# Shaping a minibinder against ribosomal protein bL9

The target was large ribosomal subunit protein bL9 from Hamiltonella defensa subsp. Acyrthosiphon pisum: MEVILLDEIENFGQLGDKVKVKRGFARNFLLPKGKAVLATKKNMAYFDERRSELESKAAKAIEEAKARARAINELASLTIASKAGSEGRLFGSIGTRDIAKSLSDAGIPVMKNEVRLLNGFLRTLGEHEVHFKIYNGVFAQLKVIIISED

The starting design was a 94-residue minibinder: PSKAQRILGISKEGLVNLLSGHKIDFIYEVLKKIELGLKMKYKYGVISKREYRKAMRLVRRLMRDLKKMKKMSEEEQRRKREELQREVREFYRQ

Computed backbone of the complex, before any changes:
């Protein structure tokens, strides 16, 4: 069964994409929930007329994501002060929200869901490598240095 | 978007960049997400059995080689990364 997506759906496509799916998925989820419409000639013609606009918006979003990723990659490091004990262990932790806020405060807008911490929250002073998924296919990495807030 | 990009859910440039510049563990995590996406696309009929098998073979080979890379020297890892990038580019040439 062919449908046209009315929204970006993870793993399936973007707004306006014509996709082939199993009948049960379309009839029980996509169509009733308003996530797609049937790929009739009328609906296809409507989205084909808008195709250039939709592709242009997607390209702009990707380029904006690439610019943010470049800004992150070109930042030599990000320093975050935190309270720590004498052994260099933090009293708390530095998580994705803290890193996103620090980058945003430094002029690079980053959401917490774009931050990837491979080994969980940061709990020690020193250098940590943090990865980012800014957009599908757009990645960045950054050295985060946690110093004592004494 | 290319046929391979629709199947894998990521651009050639994105996957090549990932292989060239990121830690092995991060690359592996991203590939696990792509693997899950392939399973979902096949389950719901978005991709054919043939498309699923070819893409899954690539993804699983990349993941296997990444595990081997953790035991390699930095020079061997660099050469292996270039090999994997070439395999990705070949897959996207379809």
């Amino acid at each position: 069964m062919e449908v046209i997506l009315l929204d970006e759906i993870e793993n399936f496509g973007q707004l306006g994409d014509k996709v082939k799916v199993k009948r049960g998925f379309a009839r029980n989820f996509l169509l009733p929930k308003g996530k797609a419409v049937l790929a009739t000639k009328k609906n296809m013609a409507y989205f084909d007329e808008r195709r250039s606009e939709l592709e242009s918006k997607a390209a702009k979003a990707i380029e904006e994501a690439k610019a943010r990723a470049r800004a992150i990659n070109e930042l030599a490091s990000l320093t975050i002060a935190s309270k720590a004990g004498s052994e260099g262990r933090l009293f708390g932790s530095i998580g994705t929200r803290d890193i996103a806020k620090s980058l945003s405060d430094a002029g690079i807008p980053v959401m917490k869901n774009e931050v990837r911490l491979l080994n969980g929250f940061l709990r020690t002073l020193g250098e940590h490598e943090v990865h980012f998924k800014i957009y599908n296919g757009v990645f960045a990495q950054l050295k985060v240095i946690i110093i004592s807030e004494d | 978007p290319s046929k391979a990009q629709r199947i894998l859910g990521i651009s050639k440039e994105g996957l090549v960049n990932l292989l060239s510049g990121h830690k092995i563990d991060f690359i592996y995590e991203v590939l696990k997400k792509i693997e899950l996406g392939l399973k979902m696309k096949y389950k719901y009929g978005v991709i054919s059995k043939r498309e699923y098998r070819k893409a899954m073979r690539l993804v699983r080979r990349l993941m296997r080689d990444l595990k081997k890379m953790k035991k390699m020297s930095e020079e061997e890892q660099r050469r292996k990364r270039e090999e994997l990038q070439r395999e990705v580019r070949e897959f996207y040439r379809q």

## The site

The binder lay across two patches of the target. One centred on the strand residues His131 and Phe139, with Arg116, Leu118, Lys133 and Gln141 nearby, and received binder Ile10, Leu18, His22, Phe26 and Val30. The other comprised Asn11, Phe12, Lys22 and Phe25, and met the far end of the binder's third helix.

All structures and binding effects described here were predicted by computation, and none was measured in a laboratory. Each round applied two mutations to the best design so far and compared the result with it.

## The end of the third helix

The first round changed binder Asn17 to Val and Tyr44 to Gln, and the modelled interface deteriorated. Tyr44, in the third helix, had rested against target Phe12 and Phe25 while its backbone hydrogen-bonded to that of target Lys22. Gln kept the bond and the Phe25 contact but lost Phe12, perhaps because a polar amide suits an aromatic patch poorly. In the second helix, Val17 gave up a faint contact with target Phe139. Both mutations were discarded.

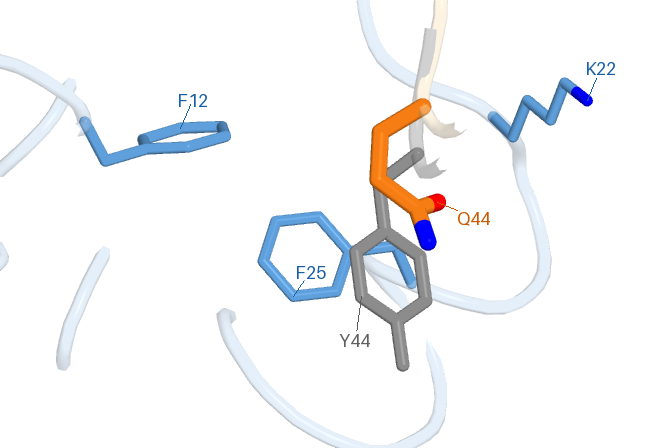
Tyr44 to Gln beside target Phe12, Lys22 and Phe25, with the old side chain in gray, the new one in orange and target residues in blue. These views use one predicted model apiece and draw its polar contacts as dashes; the description keeps to bonds found in a majority of the models.

Next came Val30 to Ile and Tyr44 to Ala. By the model, this design was more likely to bind, and it became the best design so far. Ile30, in the third helix, met target Phe139 as Val had, with an extra carbon that may have filled the space better. Ala44 retained both phenylalanine contacts and the backbone bond, so these did not require a large ring. Binder Met40 also reached target Phe25, although binder Lys43 lost a backbone bond to target Lys22. The gain could not be assigned to either mutation alone.

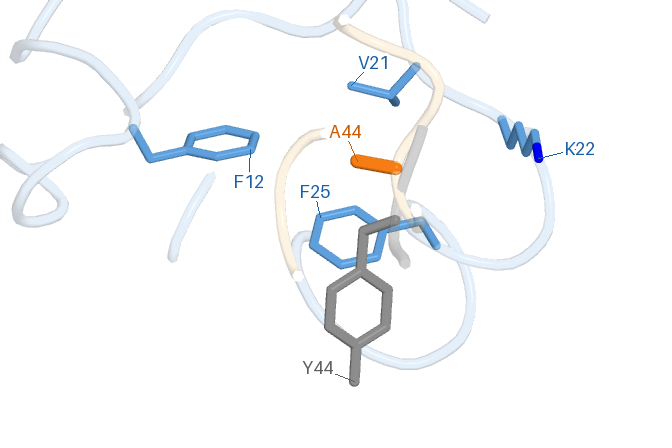
Tyr44 to Ala, with target Phe12, Val21, Lys22 and Phe25.

## The third helix and its neighbours

With Leu18 to Val and Lys33 to Glu, the modelled interface improved. Lys33, midway along the third helix, had only grazed target Glu10, Asn11 and Lys133. Reversing its charge produced salt bridges to target Arg116 and Lys133, which plausibly outweighed the repulsion from nearby target Glu10. Val18, in the second helix, preserved the contact with target Phe139 and may also have contributed. Both mutations were carried forward, joining Ile30 and Ala44 in the best design so far.

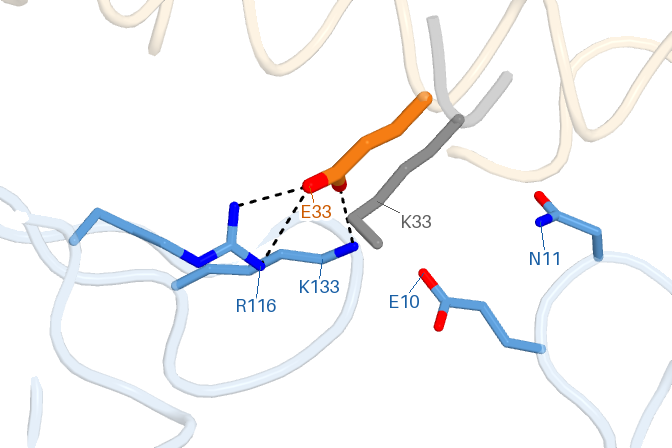
Lys33 to Glu among target Glu10, Asn11, Arg116 and Lys133.

Changing Asp25 to Ile and Ala44 to Met was predicted to be very harmful. Ile25, in the third helix, turned a glancing contact with target Leu118 into hydrophobic packing, and Met44 kept the same partners as Ala. The contacts did not explain the loss, though crowding at position 44 or removal of the acid at 25 might have played a part.

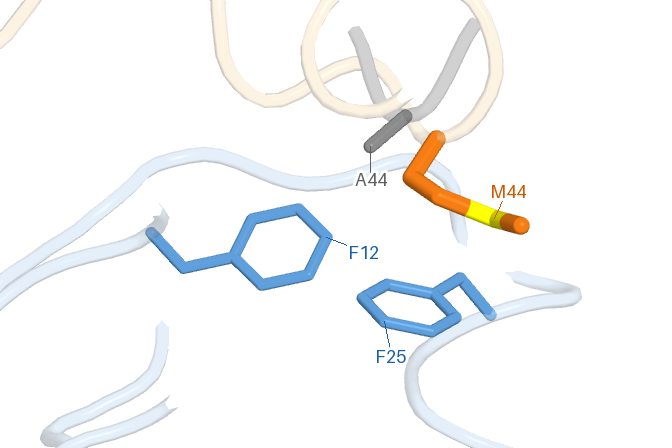
Ala44 to Met next to target Phe12 and Phe25.

Arg6 to Lys and Glu29 to Asp were together predicted to be harmless, but offered no gain and were not kept. Lys6, in the first helix, lost a marginal contact with target Asn11. In the third helix, the shorter Asp29 no longer formed the salt bridge to target Arg116 and merely brushed target Leu118. That bridge therefore seemed dispensable, at least while the negative charge remained.

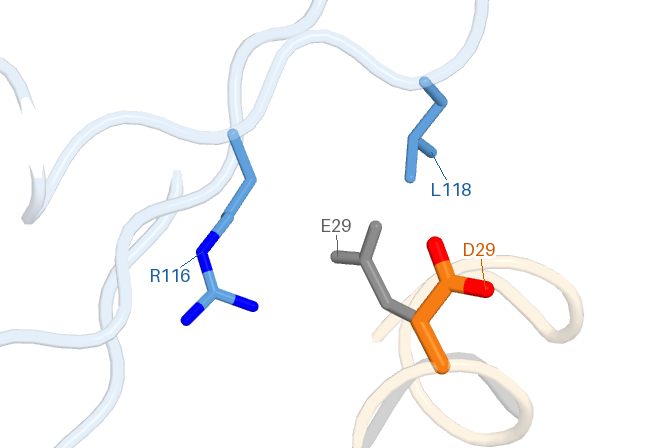
Glu29 to Asp near target Arg116 and Leu118.

The following round changed Gly21 to Leu and Gly37 to Phe, leaving the design much less likely to bind, by the model. Leu21, at the end of the second helix, kept the backbone hydrogen bond to target Gln141. Phe37, in the third helix, lay against target Glu10 and Asn11, where Gly had hardly reached Asn11. A large hydrophobic ring is a poor partner for those polar residues, and either new side chain could have strained the fit.

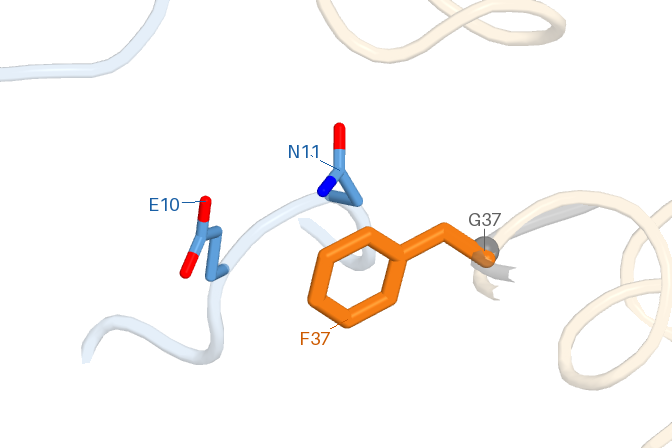
Gly37 to Phe beside target Glu10 and Asn11.

Asp25 to Ala with Ile30 to Asp was predicted to do severe harm. The binder could no longer be placed with confidence, so its new contacts were unknown. Asp25 had made only slight contact with target Leu118, whereas Ile30 had covered target Phe139. Burying a carboxylate against an aromatic face costs hydration, making Asp30 a reasonable suspect, though Ala25 could not be cleared.

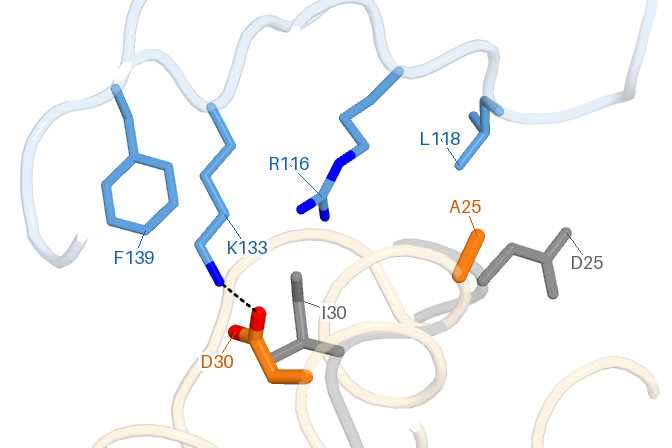
Ile30 to Asp and Asp25 to Ala, with target Arg116, Leu118, Lys133 and Phe139.

When Ile10 was changed to Val and Glu29 to Lys, the modelled interface deteriorated sharply. Ile10, in the loop after the first helix, had nestled against target Gly137 and Phe139. The shorter Val lost Phe139 and only skimmed target Asn136 and Gly137. Lys29 traded the salt bridge with target Arg116 for contact with target Leu118. Since the bridge had been lost harmlessly before, the likelier causes were the missing packing at position 10 or a positive charge near the arginine.

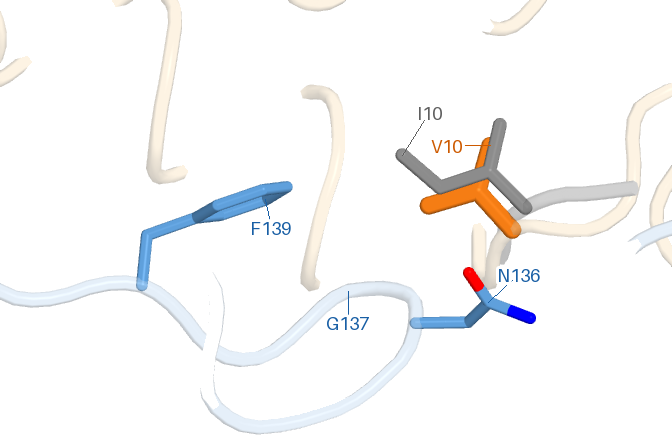
Ile10 to Val near target Asn136, Gly137 and Phe139.

## Around target His131 and Phe139

His22 to Ile and Gly37 to Ser made binding far less likely, by the model, and no reliable complex emerged. His22, in the loop between the second and third helices, had fitted against target His131, Phe139, Ala140 and Gln141. A branched aliphatic side chain probably could not reproduce the fit of that flat, polar ring. It was also possible that position 37, close to target Asn11, had no room even for Ser.

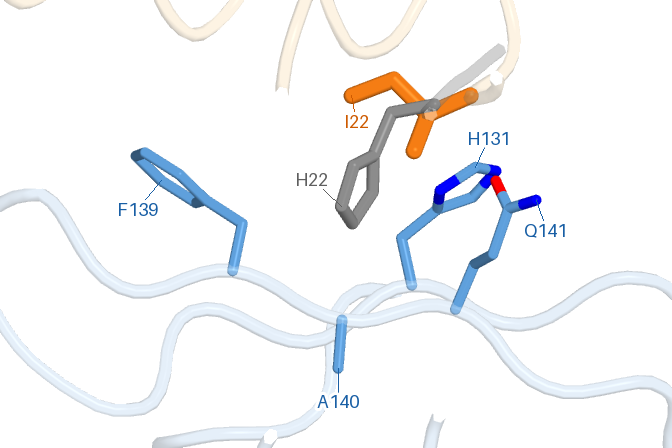
His22 to Ile, with target His131, Phe139, Ala140 and Gln141.

Another round combined Ile30 to Leu with Glu33 to Leu, and the predicted effect was strongly harmful. The binder's position again became uncertain. Leu33 could not form the salt bridges that Glu had made with target Arg116 and Lys133, while Leu30 moved the branch point of a side chain that had rested on target Phe139. Lost charge pairing, altered shape or both could have been responsible.

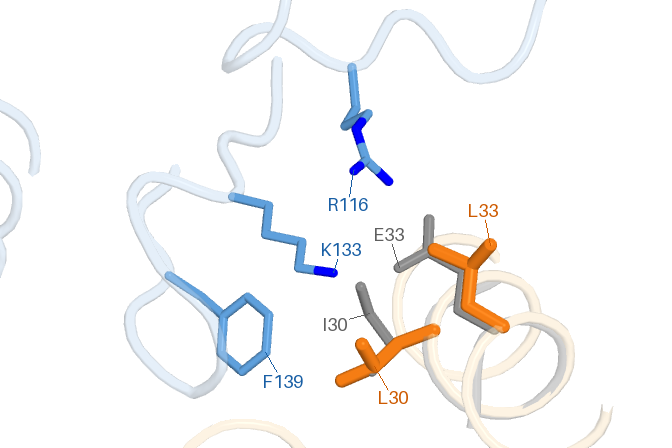
Glu33 to Leu and Ile30 to Leu near target Arg116, Lys133 and Phe139, with the variant laid onto the earlier design's pose.

The modelled interface deteriorated greatly with Glu13 to Lys and Ile30 to Met. Position 13, in the second helix, had no lasting contact with the target before or after. Met30 still touched target Phe139 and also reached target Lys133, so the contacts offered no clear explanation. Flexible Met may have fitted less well than Val or Ile, which branch next to the backbone, or the charge reversal at 13 may have acted indirectly.

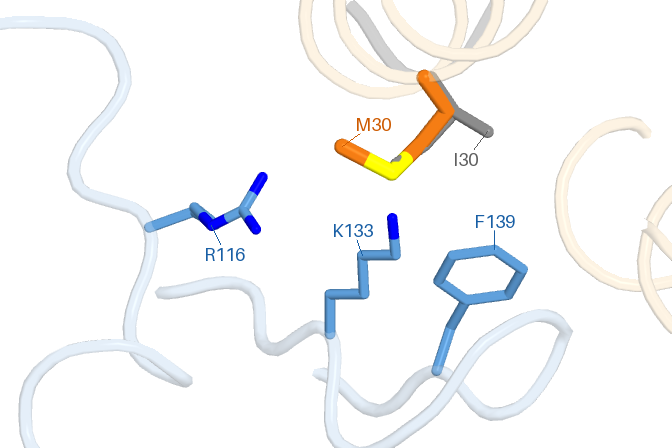
Ile30 to Met beside target Arg116, Lys133 and Phe139.

Phe26 to Tyr and Lys43 to Arg, both in the third helix, were predicted to be highly harmful. No trustworthy arrangement of the two chains was found. Lys43 had been peripheral, just reaching target Lys22, but Phe26 had been enclosed by target Arg116, Leu118, His131 and Phe139. An added hydroxyl needs both room and a hydrogen-bonding partner, and this site may have offered neither.

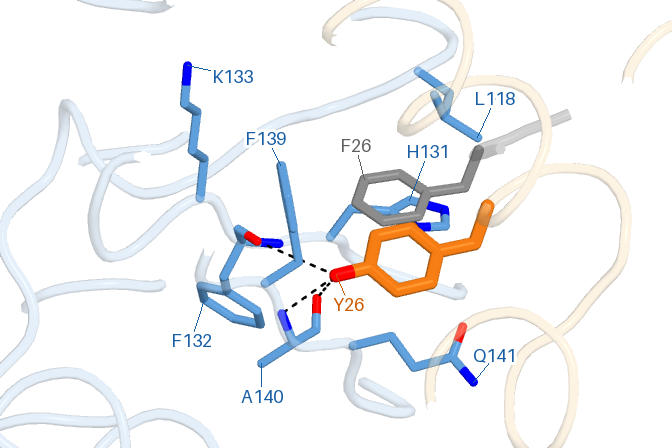
Phe26 to Tyr among target residues including Leu118, His131, Lys133 and Phe139.

After His22 to Gln and Asp25 to Ala, the design was much less likely to bind, by the model. Gln22 hydrogen-bonded to target His131 but gave up the ring's broad packing, and neighbouring binder Gly21 lost its backbone bond to target Gln141. Ala25 remained at the fringe of target Leu118. The new hydrogen bond was apparently poor compensation, although the missing acid at 25 could also have mattered.

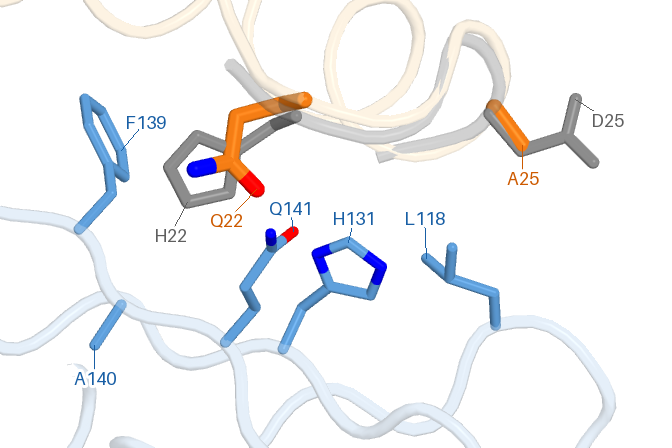
His22 to Gln and Asp25 to Ala, with target Leu118, His131, Phe139, Ala140 and Gln141.

## The margins of the site

Gly21 to Ser and Asp25 to Glu were predicted to be harmless, and the best design so far stayed as it was. Ser21 maintained the backbone bond to target Gln141, while Glu25 touched target Leu118 as lightly as Asp had. Position 21 could evidently accept a small side chain. Glu was also the only tolerated replacement at 25, hinting that charge mattered there, though Ile and Ala had both come with other suspect mutations.

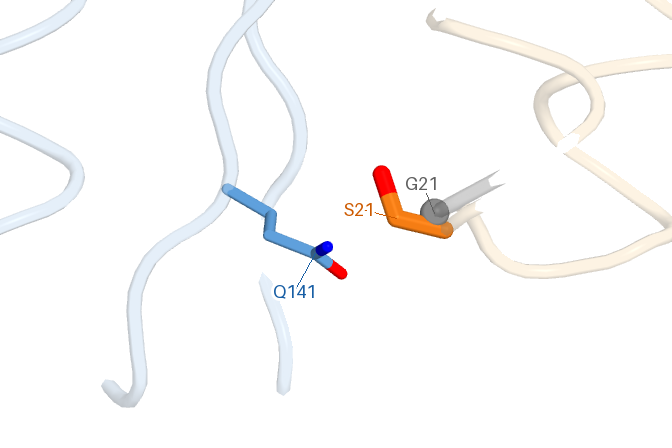
Gly21 to Ser next to target Gln141.

With Tyr42 to Phe and Ala44 to Ile, both late in the third helix, the modelled interface deteriorated. Phe42 stayed at the edge of target Lys22, and Ile44 kept all the partners of Ala. Binder Lys43 even regained its backbone bond to target Lys22. The contacts left the decline unexplained, but it was consistent with position 44 preferring a small side chain.

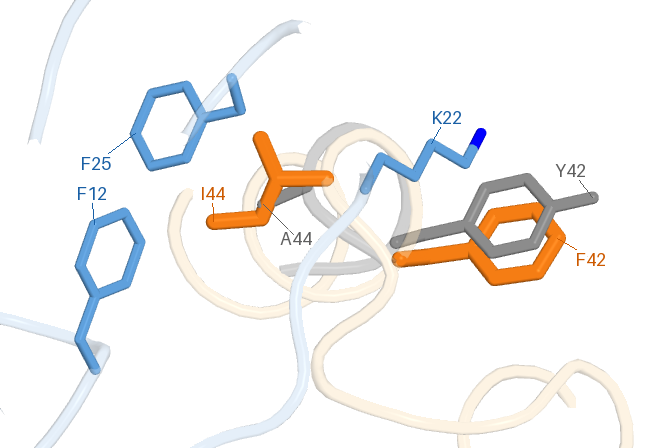
Ala44 to Ile and Tyr42 to Phe, with target Phe12, Lys22 and Phe25.

Two mutations in the second helix, Glu13 to His and Gly14 to Gln, were predicted to cause substantial harm. His13, like Glu, made no persistent target contact. Gly14 had lain just within reach of target Gly137 and Phe139, whereas Gln pressed against Gly137 and hydrogen-bonded to its backbone. Binder Met40 meanwhile shifted from target Phe12 to Phe25. The added side chain may have disturbed a close approach between the chains, although losing Glu13 was another possible cause.

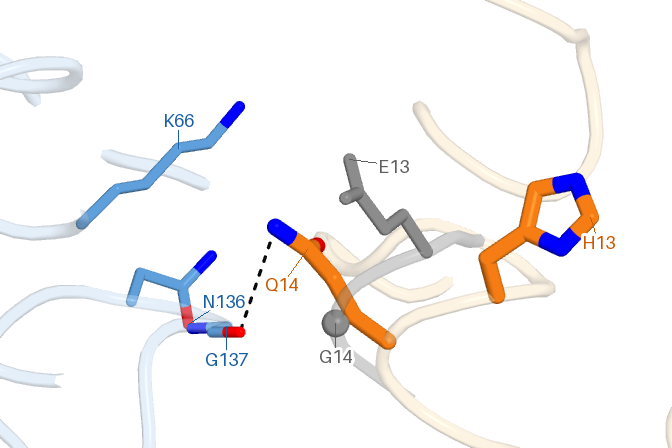
Gly14 to Gln and Glu13 to His near target Lys66, Asn136 and Gly137.

Gly14 to Gln paired with Glu29 to Arg left the design far less likely to bind, by the model. Its placement was too uncertain for contacts to be read. Gln again added bulk where Gly had approached target Gly137, and Arg put a positive charge where Glu had paired with target Arg116. Both echoed earlier unfavourable rounds, but their effects could not be separated.

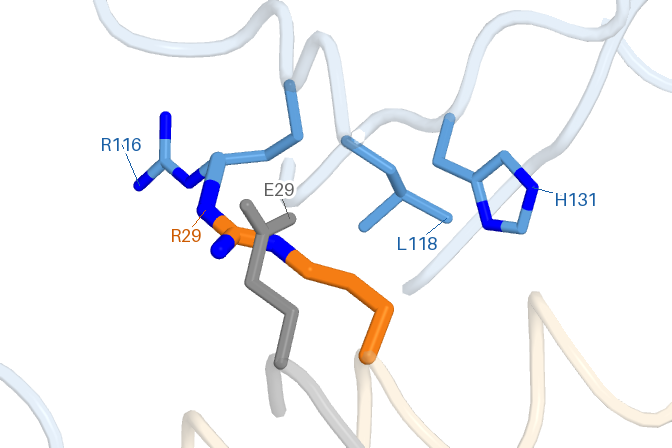
Glu29 to Arg beside target Arg116, Leu118 and His131.

## What the target wants from a binder

The best design overall came from the third round and carried Leu18 to Val, Val30 to Ile, Lys33 to Glu and Tyr44 to Ala. Its interface was modelled with confidence, and it was predicted to be far more likely to bind than the starting design.

Its sequence was: PSKAQRILGISKEGLVNVLSGHKIDFIYEILKEIELGLKMKYKAGVISKREYRKAMRLVRRLMRDLKKMKKMSEEEQRRKREELQREVREFYRQ

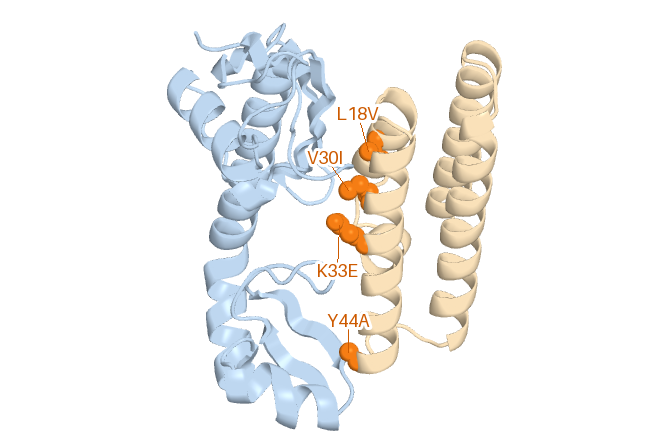
The final complex, with the target in pale blue, the binder in pale orange and the side chains that differ from the start as orange spheres.

Because the mutations came in pairs, preferences at single positions remained inferences. The predictions favoured a closely fitted cluster around target Phe139 and His131, built from binder Ile10, Val18, His22, Phe26 and Ile30. They also favoured acidic side chains near target Arg116 and Lys133, with Glu at binder position 33 and Glu or Asp at 29 and 25. At target Phe12 and Phe25, they favoured a small Ala44, flanked by binder Met40 and Val46. Hydrogen bonds from the backbone of binder Gly9, Gly21 and Ala44 to target Asn136, Gln141 and Lys22, respectively, completed the fit, along with one from binder Lys41 to the backbone of target Asn11.

The predictions argued against positive charge at binder position 29, loss of the acid at 13, 25 or 33, and added bulk at 14, 37 or 44. They allowed Ser at 21 but disfavoured the design with Leu there. Around target Phe139, they discouraged even conservative changes such as Ile10 to Val, Phe26 to Tyr and Ile30 to Leu.